# Minibinder variants against the Nitrosomonadales plasmid recombination enzyme

Target, the plasmid recombination enzyme from Nitrosomonadales (possibly a single domain of it): MASSHLLRLGRVKGKNGVLEALKHNKRELQNERGTQSHIIASRSHLNYALHGDLTAQDIATHSKVQMLKAGIETPRSNCVMAVEIIFSLPIDRHSQDTRPFFSDCYEWTKQTFAGELLSFDVHLDESAPHGHALILPLIDGKMQGRDLIGNSGNLYRLINLFHRSVGVKHGLSRRDKKHLNQSERERLGRSVLNRLRGDSVQASAIWAWVRDAIMKDPEPCAQMLGVAVSPAPKKERHFVDIKRSKGKGAFLT

Starting minibinder: MSLFEVYLKFVNMVVDRHIPSLFRYLKAEGLLESDEEEPSDEEEARIRRIVEEEFERLKREYEQ

Predicted structure:
């Protein structure tokens, strides 16, 4: 089965947002405050930088200096201070050498995005291998993070370009979640909600609103949880249900 | 990342994109008082504080 890659773009905002993102990506927060449960601390030494092998503070200072040189001293509170690009491999890729893949991601990033690459950190200490690129969106003297990310059409173009440029070479399929029909999206949303049931998150005063948001657009949360679209139940049960009433047979999945 | 942490990260993302929807929801539930149809900058800040307070309460309950 072909495994899919994941490409995400994010906005980093706030006066200290760049420093906080860098501290997270370089595991400086985890060293200061203890390892979160999803990070395997004994593996954090395997993490490496393809760019910006420096402290979070050094890079954040450099970013601020570049903005000052361009005359940007007091950016608005809603200014996109950095664009983050996340490259994820499937969990089963931990068993192979992932450096060629992330090296290609690094080169693709430099070729594809305007603005200065501040860092590229590869994480091998979580459930799936992933890479974080952080870009200063200072272009022609202006902070243009919104234009760098663009609209949903631009994201789709970037995903397709990444697939052709990198994903195919590494035996990865494009993520198919944008092709979900309404029924498939509803099933994915229910699977996400099932994964979230049974604990204190349901006691949130805004839970009903969050639940509806998940059902409307389940893919971001599904990706975070590792939930896949379930096959249509009627397709699998049409043949097997009849036979199972008479005995213990195998069925196709 | 724990299920609670995934929930918080997802909610933060959704709130940023859907402030007017959350504003209407909070008014309907009696958690925010306003005569306006659209949130002001001050009301947006209050919405974010309400969400932050919910996160802190849930975090305390989850860690118990």
């Amino acid at each position: 089965m072909a495994s899919s890659h994941l490409l995400r773009l994010g906005r980093v905002k706030g006066k200290n947002g760049v420093l906080e993102a860098l501290k997270h990506n370089k595991r400086e927060l985890q060293n200061e405050r203890g390892t979160q449960s999803h990070i395997i601390a004994s593996r954090s030494h395997l993490n490496y930088a393809l760019h910006g092998d420096l402290t979070a503070q050094d890079i954040a200072t450099h970013s601020k200096v570049q903005m000052l040189k361009a005359g940007i001293e007091t950016p608005r509170s809603n200014c996109v201070m950095a664009v983050e690009i996340i490259f994820s491999l499937p969990i089963d890729r931990h068993s192979q050498d992932t450096r060629p893949f992330f090296s290609d991601c690094y080169e693709w990033t430099k070729q594809t995005f305007a603005g200065e690459l501040l860092s590229f950190d590869v994480h091998l200490d979580e459930s799936a291998p992933h890479g974080h690129a952080l870009i200063l969106p200072l272009i022609d003297g202006k902070m243009q993070g919104r234009d760098l990310i663009g609209n949903s059409g631009n994201l789709y173009r970037l995903i397709n370009l990444f697939h052709r440029s990198v994903g195919v070479k590494h035996g990865l399929s494009r993520r198919d979640k944008k092709h979900l029909n309404q029924s498939e999206r509803e099933r994915l949303g229910r699977s996400v909600l099932n994964r979230l049931r049974g604990d204190s998150v349901q006691a949130s005063a805004i839970w009903a609103w969050v639940r509806d948001a998940i059902m409307k657009d389940p893919e971001p949360c599904a990706q975070m949880l590792g939930v896949a679209v379930s096959p249509a139940p009627k397709k699998e049960r049409h043949f097997v249900d009849i036979k199972r009433s008479k005995g213990k047979g195998a069925f196709l999945t | 990342m724990s299920l609670f942490e995934v929930y918080l990260k997802f909610v933060n993302m959704v709130v940023d994109r859907h402030i007017p929807s959350l504003f209407r929801y909070l008014k309907a539930e009696g958690l925010l008082e306003s005569d306006e149809e659209e949130p002001s900058d001050e009301e947006e800040a209050r919405i974010r504080r309400i969400v932050e307070e919910e996160f802190e309460r849930l975090k305390r309950e989850y860690e118990q």

All structures and effects on binding were predicted computationally rather than measured.

## Helix 3 and the target loop

The first step put aspartate in place of the binder's Glu54, whose contacts were unknown because the starting design could not be reliably placed on the target. The mutation appeared beneficial to predicted binding, and this variant became the incumbent, the best design so far. Asp54 lay against target Ser204 and Ala205, hydrogen bonding to the serine and to the alanine's backbone. The shorter side chain probably held its carboxylate at a suitable distance from this loop.

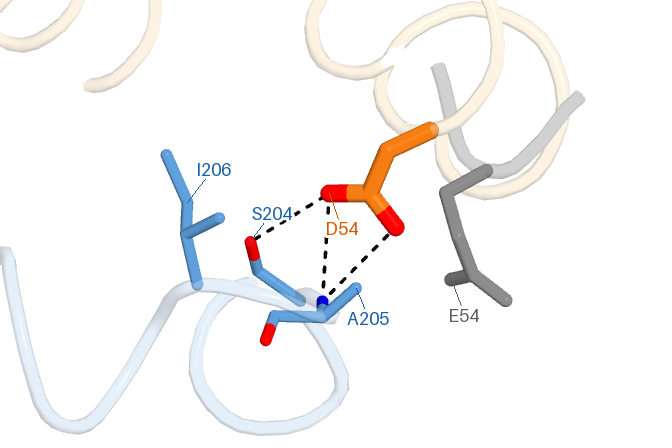
Aspartate (orange) in place of Glu54 (gray), with target Ser204, Ala205 and Ile206 (blue). Each close-up shows one of several predicted models, with close polar atoms joined by dashes; the text follows the consensus of the predictions, so the two can differ.

## The packing faces of helices 1 and 2

The next step combined tryptophan in place of Val6, which touched target Met224 and Leu225, with aspartate in place of Tyr25, which covered target Ile206, Ala208 and Trp209. With both made, predicted binding went down sharply, and the incumbent stayed. No reliable bound structure emerged. The indole may have been too bulky, or the carboxylate unsuited to a nonpolar patch, but neither was tested alone.

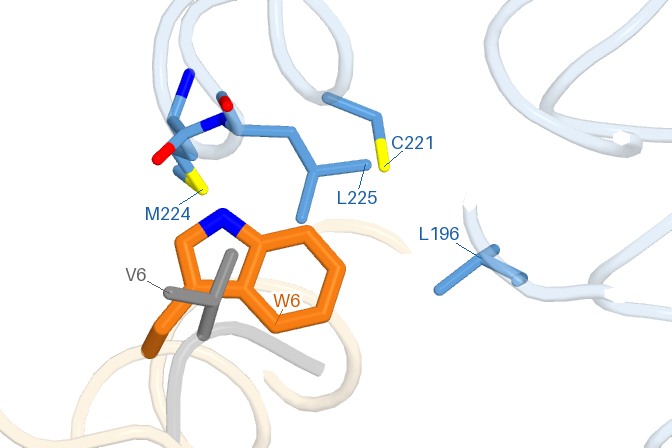
Tryptophan in place of Val6, overlaid on the earlier pose near target Leu196, Cys221, Met224 and Leu225.

Phenylalanine in place of Tyr25 changed the residue over that same patch. Here, modelled binding stayed about where it was, and tyrosine was retained. The binder shifted, but Phe25 met the same target residues, suggesting that the hydroxyl was dispensable.

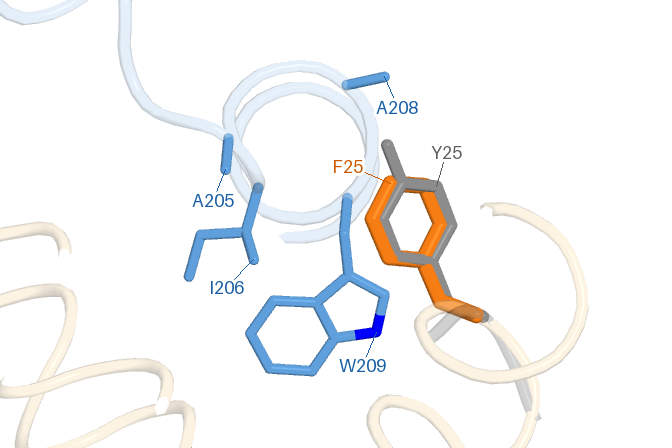
Phenylalanine in place of Tyr25, overlaid in the new pose with target Ile206, Ala208 and Trp209.

Alanine in place of Lys9 shortened a side chain that rested on target Met224. Predicted affinity turned out essentially unchanged, and lysine stayed. The binder moved, and Ala9 touched target Ile91 instead, so the lysine's contact probably contributed little.

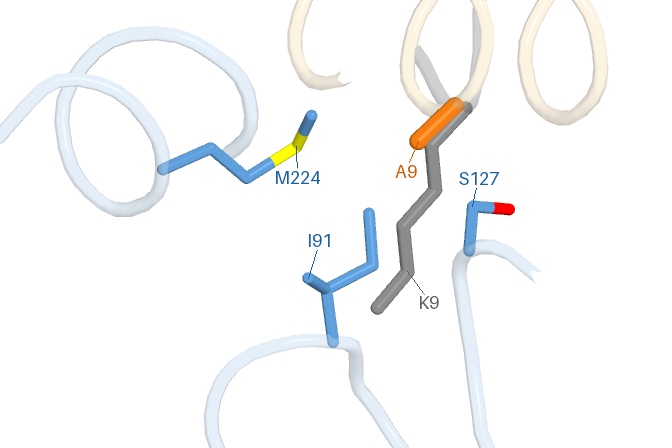
Alanine in place of Lys9, overlaid in the new pose with target Ile91, Ser127 and Met224.

Phenylalanine in place of Met13, which leaned on target Pro220, appeared inconsequential for computed binding and was not kept. The ring also met Pro220, apparently serving as well as methionine. As the pose shifted, binder Leu3 reached target Leu225, while binder Tyr7 lost a hydrogen bond to target Ser204.

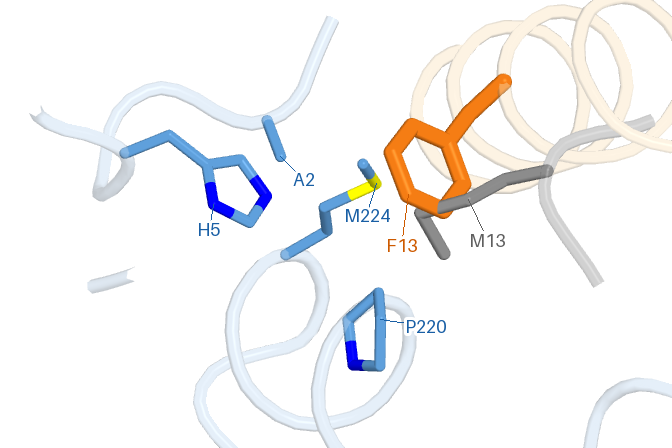
Phenylalanine in place of Met13, with target Ala2, His5, Pro220 and Met224.

## The C-terminal part of helix 3

One step paired threonine in place of Arg17, a helix 1 residue with no lasting target contact, and histidine in place of Leu58, which sat against target Ala203 and Ser204. Predicted binding went down, and neither mutation was carried forward. Thr17 found no stable partner, and His58 kept only Ala203. The binder shifted, bringing its Val51 onto target Ile206 and breaking its Tyr7 hydrogen bond to target Ser204. Poorer packing by the more polar histidine was a plausible cause, though the threonine could not be excluded.

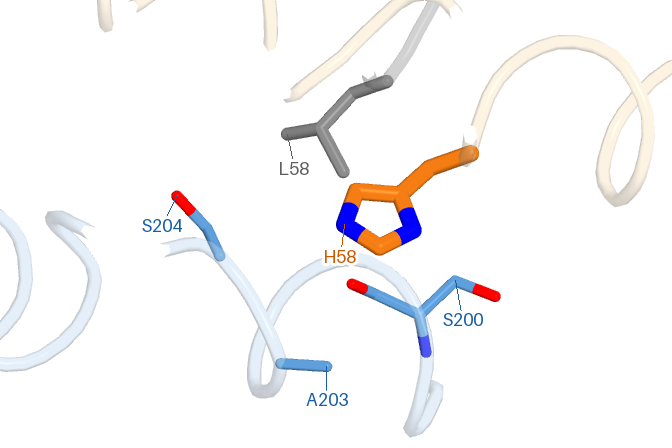
Histidine in place of Leu58, with target Ser200, Ala203 and Ser204.

Next came arginine in place of Tyr62, which only grazed target Ser200. Modelled binding got better, and the variant became the incumbent. Arg62 formed a salt bridge with target Asp199 and a hydrogen bond to Ser200. A long, positive side chain seemed to suit this acidic, polar stretch of loop, even though the accompanying shift cost the contacts of binder Tyr7 with target Ser204 and binder Lys9 with target Met224.

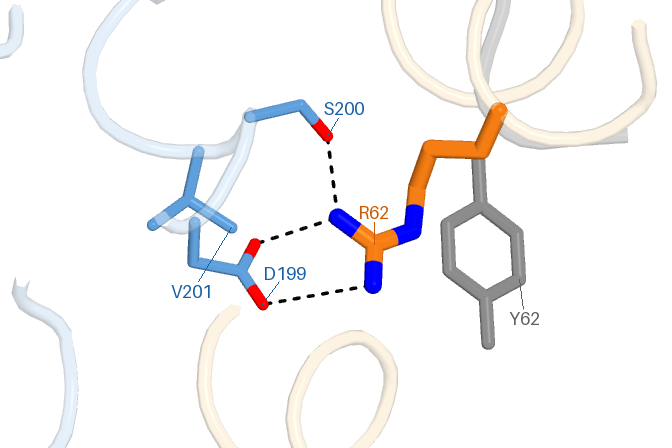
Arginine in place of Tyr62, with target Asp199, Ser200 and Val201.

## Helix 1 against the target helices

Glutamine in place of Met13 put a polar side chain where methionine had touched target Pro220. Predicted affinity turned out much the same, and methionine remained. Gln13 merely brushed target Met224. With both an aromatic and a polar replacement tolerated, this position seemed peripheral.

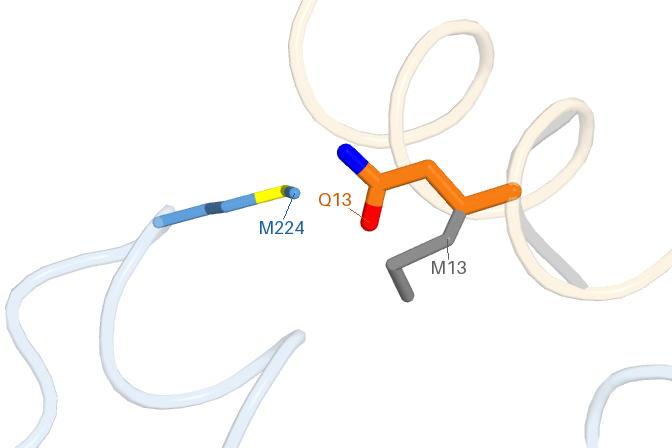
Glutamine in place of Met13, overlaid in the new pose with target Met224.

Tyrosine in place of Phe10 added a hydroxyl to a ring nestled among target Val210, Ile214, Pro220, Cys221 and Met224. It appeared beneficial to predicted binding and joined the incumbent. Tyr10 touched the same residues, so the contacts did not explain the gain.

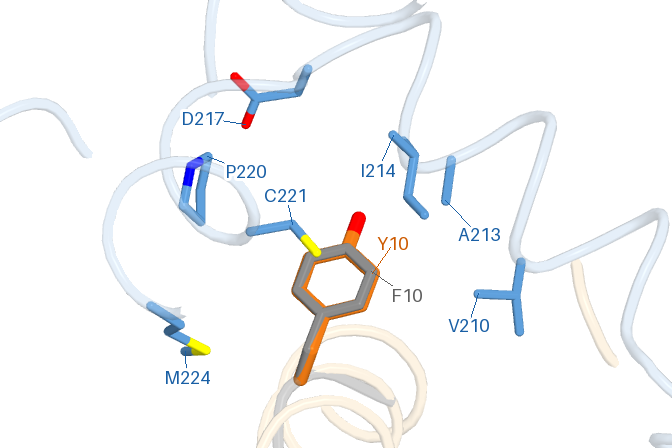
Tyrosine in place of Phe10, overlaid in the new pose with target residues including Val210, Ile214, Pro220, Cys221 and Met224.

Another step combined phenylalanine in place of Val14 with leucine in place of Ser21 on helix 2. Both original residues touched target Trp209, and the serine also hydrogen bonded to it. With these mutations, computed binding fell steeply, and the incumbent stood. Phe14 reached target Trp209 and Ala213, but Leu21 hardly met the tryptophan and had no side-chain group for the hydrogen bond. In the shifted pose, binder Leu22 left target Ile206 and binder Tyr25 left target Ala208. Either larger side chain could have pried helix 2 away.

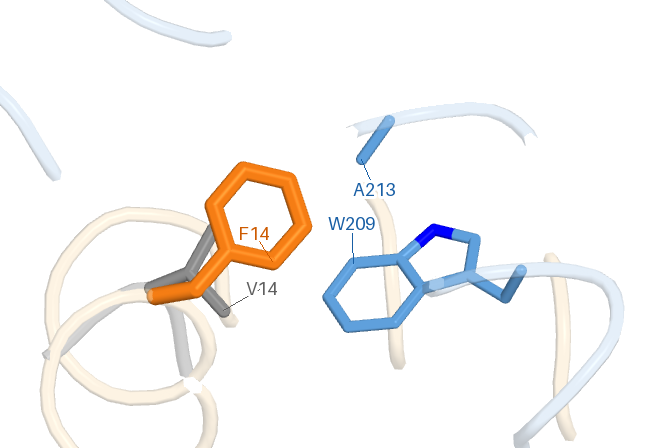
Phenylalanine in place of Val14, overlaid in the new pose with target Trp209 and Ala213.

## Outside the main contact surface

Isoleucine in place of Arg17 altered a residue with no consistent target partner. Predicted binding stayed roughly where it was, and arginine was kept. Ile17 touched target Leu155, away from the main site, a contact that apparently offered little.

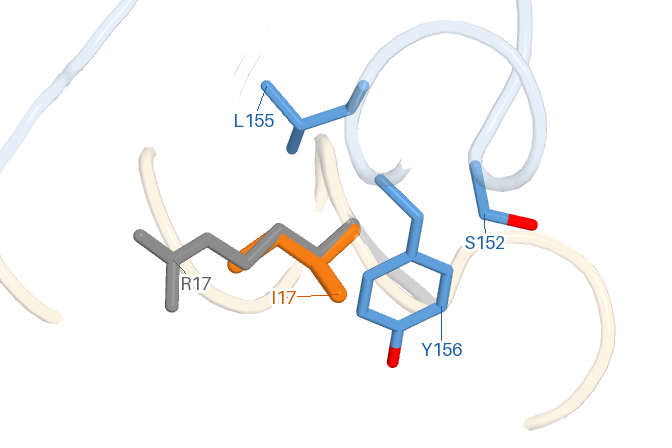
Isoleucine in place of Arg17, overlaid in the new pose with target Ser152, Leu155 and Tyr156.

Alanine in place of Ser40 changed a binder loop residue that likewise made no persistent target contact. Predicted affinity turned out far lower, and the mutation was dropped. The variant could not be placed reliably, and no direct contact accounted for this. Serines just ahead of a helix often cap it, so Ser40 may have stabilized the start of helix 3.

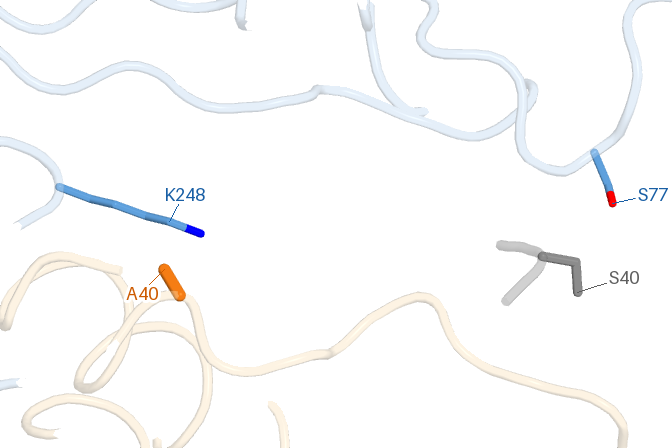
Alanine in place of Ser40, overlaid on the earlier pose with target Ser77 and Lys248.

## Around target Trp209

The following step put alanine in place of Val6, which contacted target Met224 and Leu225, and leucine in place of Val14, which contacted target Trp209. The pair appeared beneficial to modelled binding, and both entered the incumbent. Ala6 only skimmed its neighbors, whereas Leu14 spanned target Trp209, Val210 and Ala213. Binder Leu3 traded target Asp199 for Leu225, and binder Ser21 stopped packing against Trp209 but kept its hydrogen bond. Leucine may have filled the nonpolar surface better while alanine let the helix settle, although their effects were not separated.

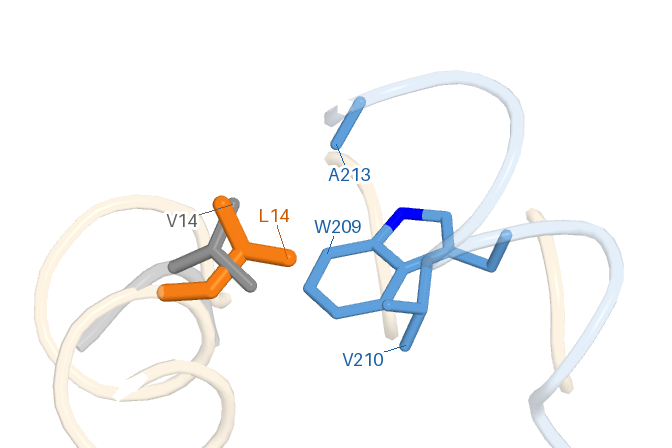
Leucine in place of Val14, with target Trp209, Val210 and Ala213.

Glycine in place of Ile19, which had no regular target contact, came together with phenylalanine in place of Tyr25, which lay over target Ile206, Ala208 and Trp209. Predicted binding more or less stayed put, and neither was adopted. Gly19 remained without a partner and Phe25 preserved the packing, again suggesting that the ring sufficed.

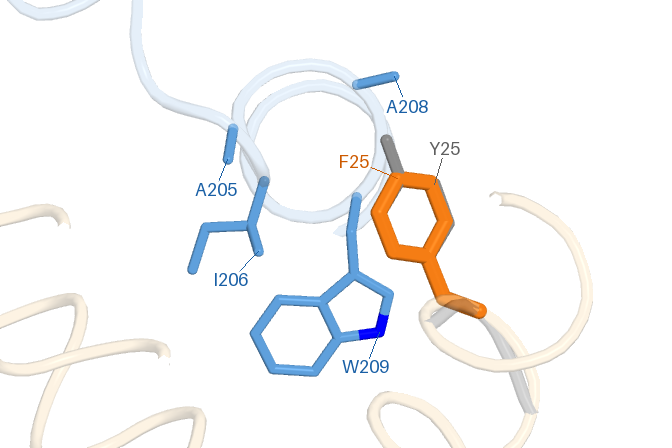
Phenylalanine in place of Tyr25, overlaid in the new pose with target Ala205, Ile206, Ala208 and Trp209.

As for isoleucine in place of Val15, which rested against target Trp209, computed binding remained about level, and valine stayed. Ile15 kept that contact and binder Ser21 regained its packing against the tryptophan. Either branched hydrophobic residue seemed adequate.

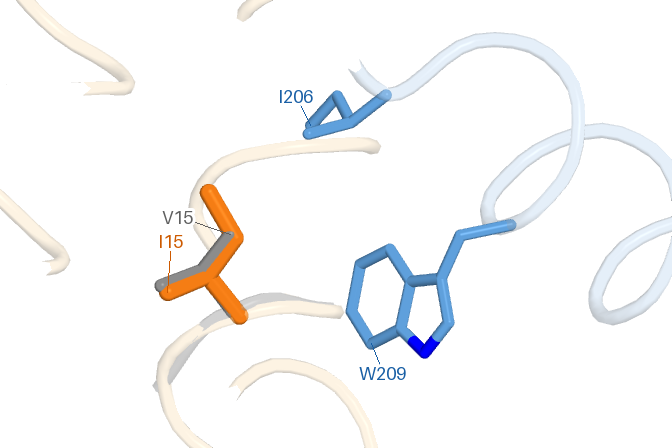
Isoleucine in place of Val15, overlaid in the new pose with target Ile206 and Trp209.

## The rim of the interface

Valine in place of Leu31 shortened a binder loop residue in glancing contact with target Ala205. Predicted affinity turned out practically unchanged, and the incumbent was retained. Val31 had no lasting contact, implying that the original one mattered little.

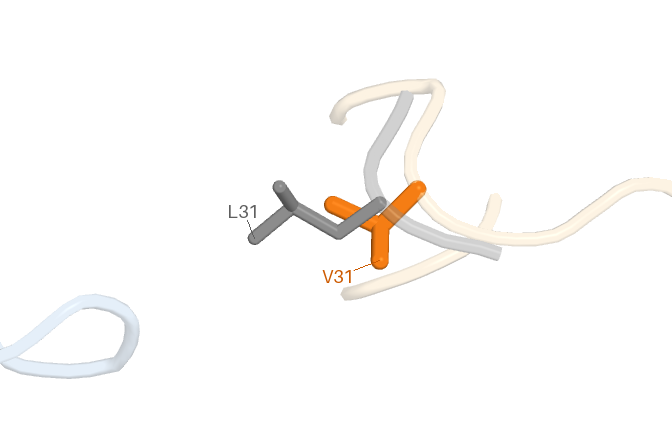
Valine in place of Leu31, overlaid in the new pose with no target residue near enough to draw.

Isoleucine in place of Leu3, which lay against target Arg195, Leu196 and Leu225, appeared inconsequential for predicted binding and was not kept. Ile3 met target Asp199 instead. The binder shifted so that its Ala6 settled onto target Met224 and Leu225 while its Tyr7 left target Leu196, changes that may have offset each other.

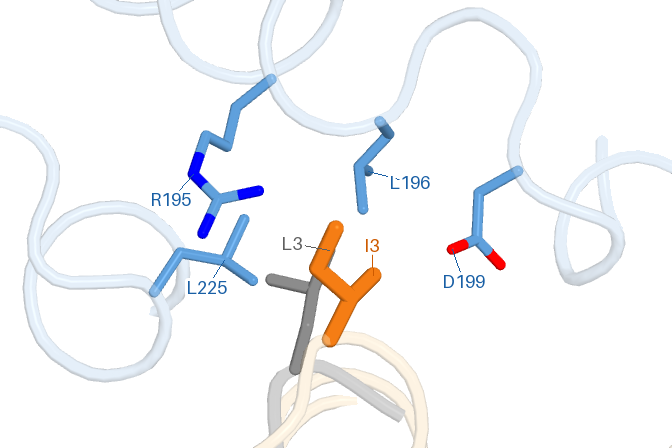
Isoleucine in place of Leu3, overlaid in the new pose with target Arg195, Leu196, Asp199 and Leu225.

## The whole interface

The best design carried the mutations to Ala6, Tyr10, Leu14, Asp54 and Arg62. Its interface was modelled with confidence, and its predicted binding was far better than that of the start.

Best design: MSLFEAYLKYVNMLVDRHIPSLFRYLKAEGLLESDEEEPSDEEEARIRRIVEEDFERLKREREQ

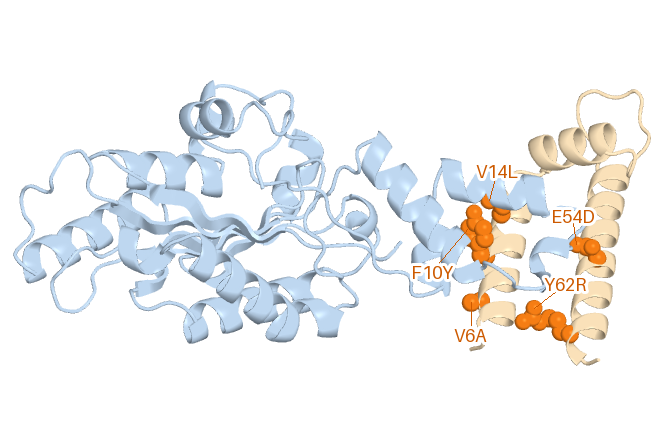
The whole complex, with the target pale blue, the binder pale orange and side chains differing from the start as orange spheres.

The predictions favored a binder that covered the target's nonpolar helical surface with aromatic and aliphatic side chains. On helix 1, Tyr7 met target Leu196, Val201, Trp207 and Val210, and tyrosine was preferred to phenylalanine at position 10, beside target Ile214, Pro220, Cys221 and Met224. Leucine at 14 and alanine at 6 were favored as a pair. Target Trp209 was surrounded by binder Leu14, Val15, His18, Leu22 and an aromatic ring at 25, with a hydrogen bond from Ser21.

Along the target loop, the predictions favored polar partners on either side of binder Leu58: a short carboxylate at 54 for target Ser204 and Ala205, and arginine at 62 for target Asp199 and Ser200. Binder positions 3, 9, 13, 15, 19 and 31 tolerated the replacements tried.

The predictions argued against alanine in place of the binder's Ser40, despite its lack of steady target contacts. They also disfavored three pairs, in which neither member could be blamed alone: tryptophan at 6 with aspartate at 25, phenylalanine at 14 with leucine at 21 and, less severely, threonine at 17 with histidine at 58.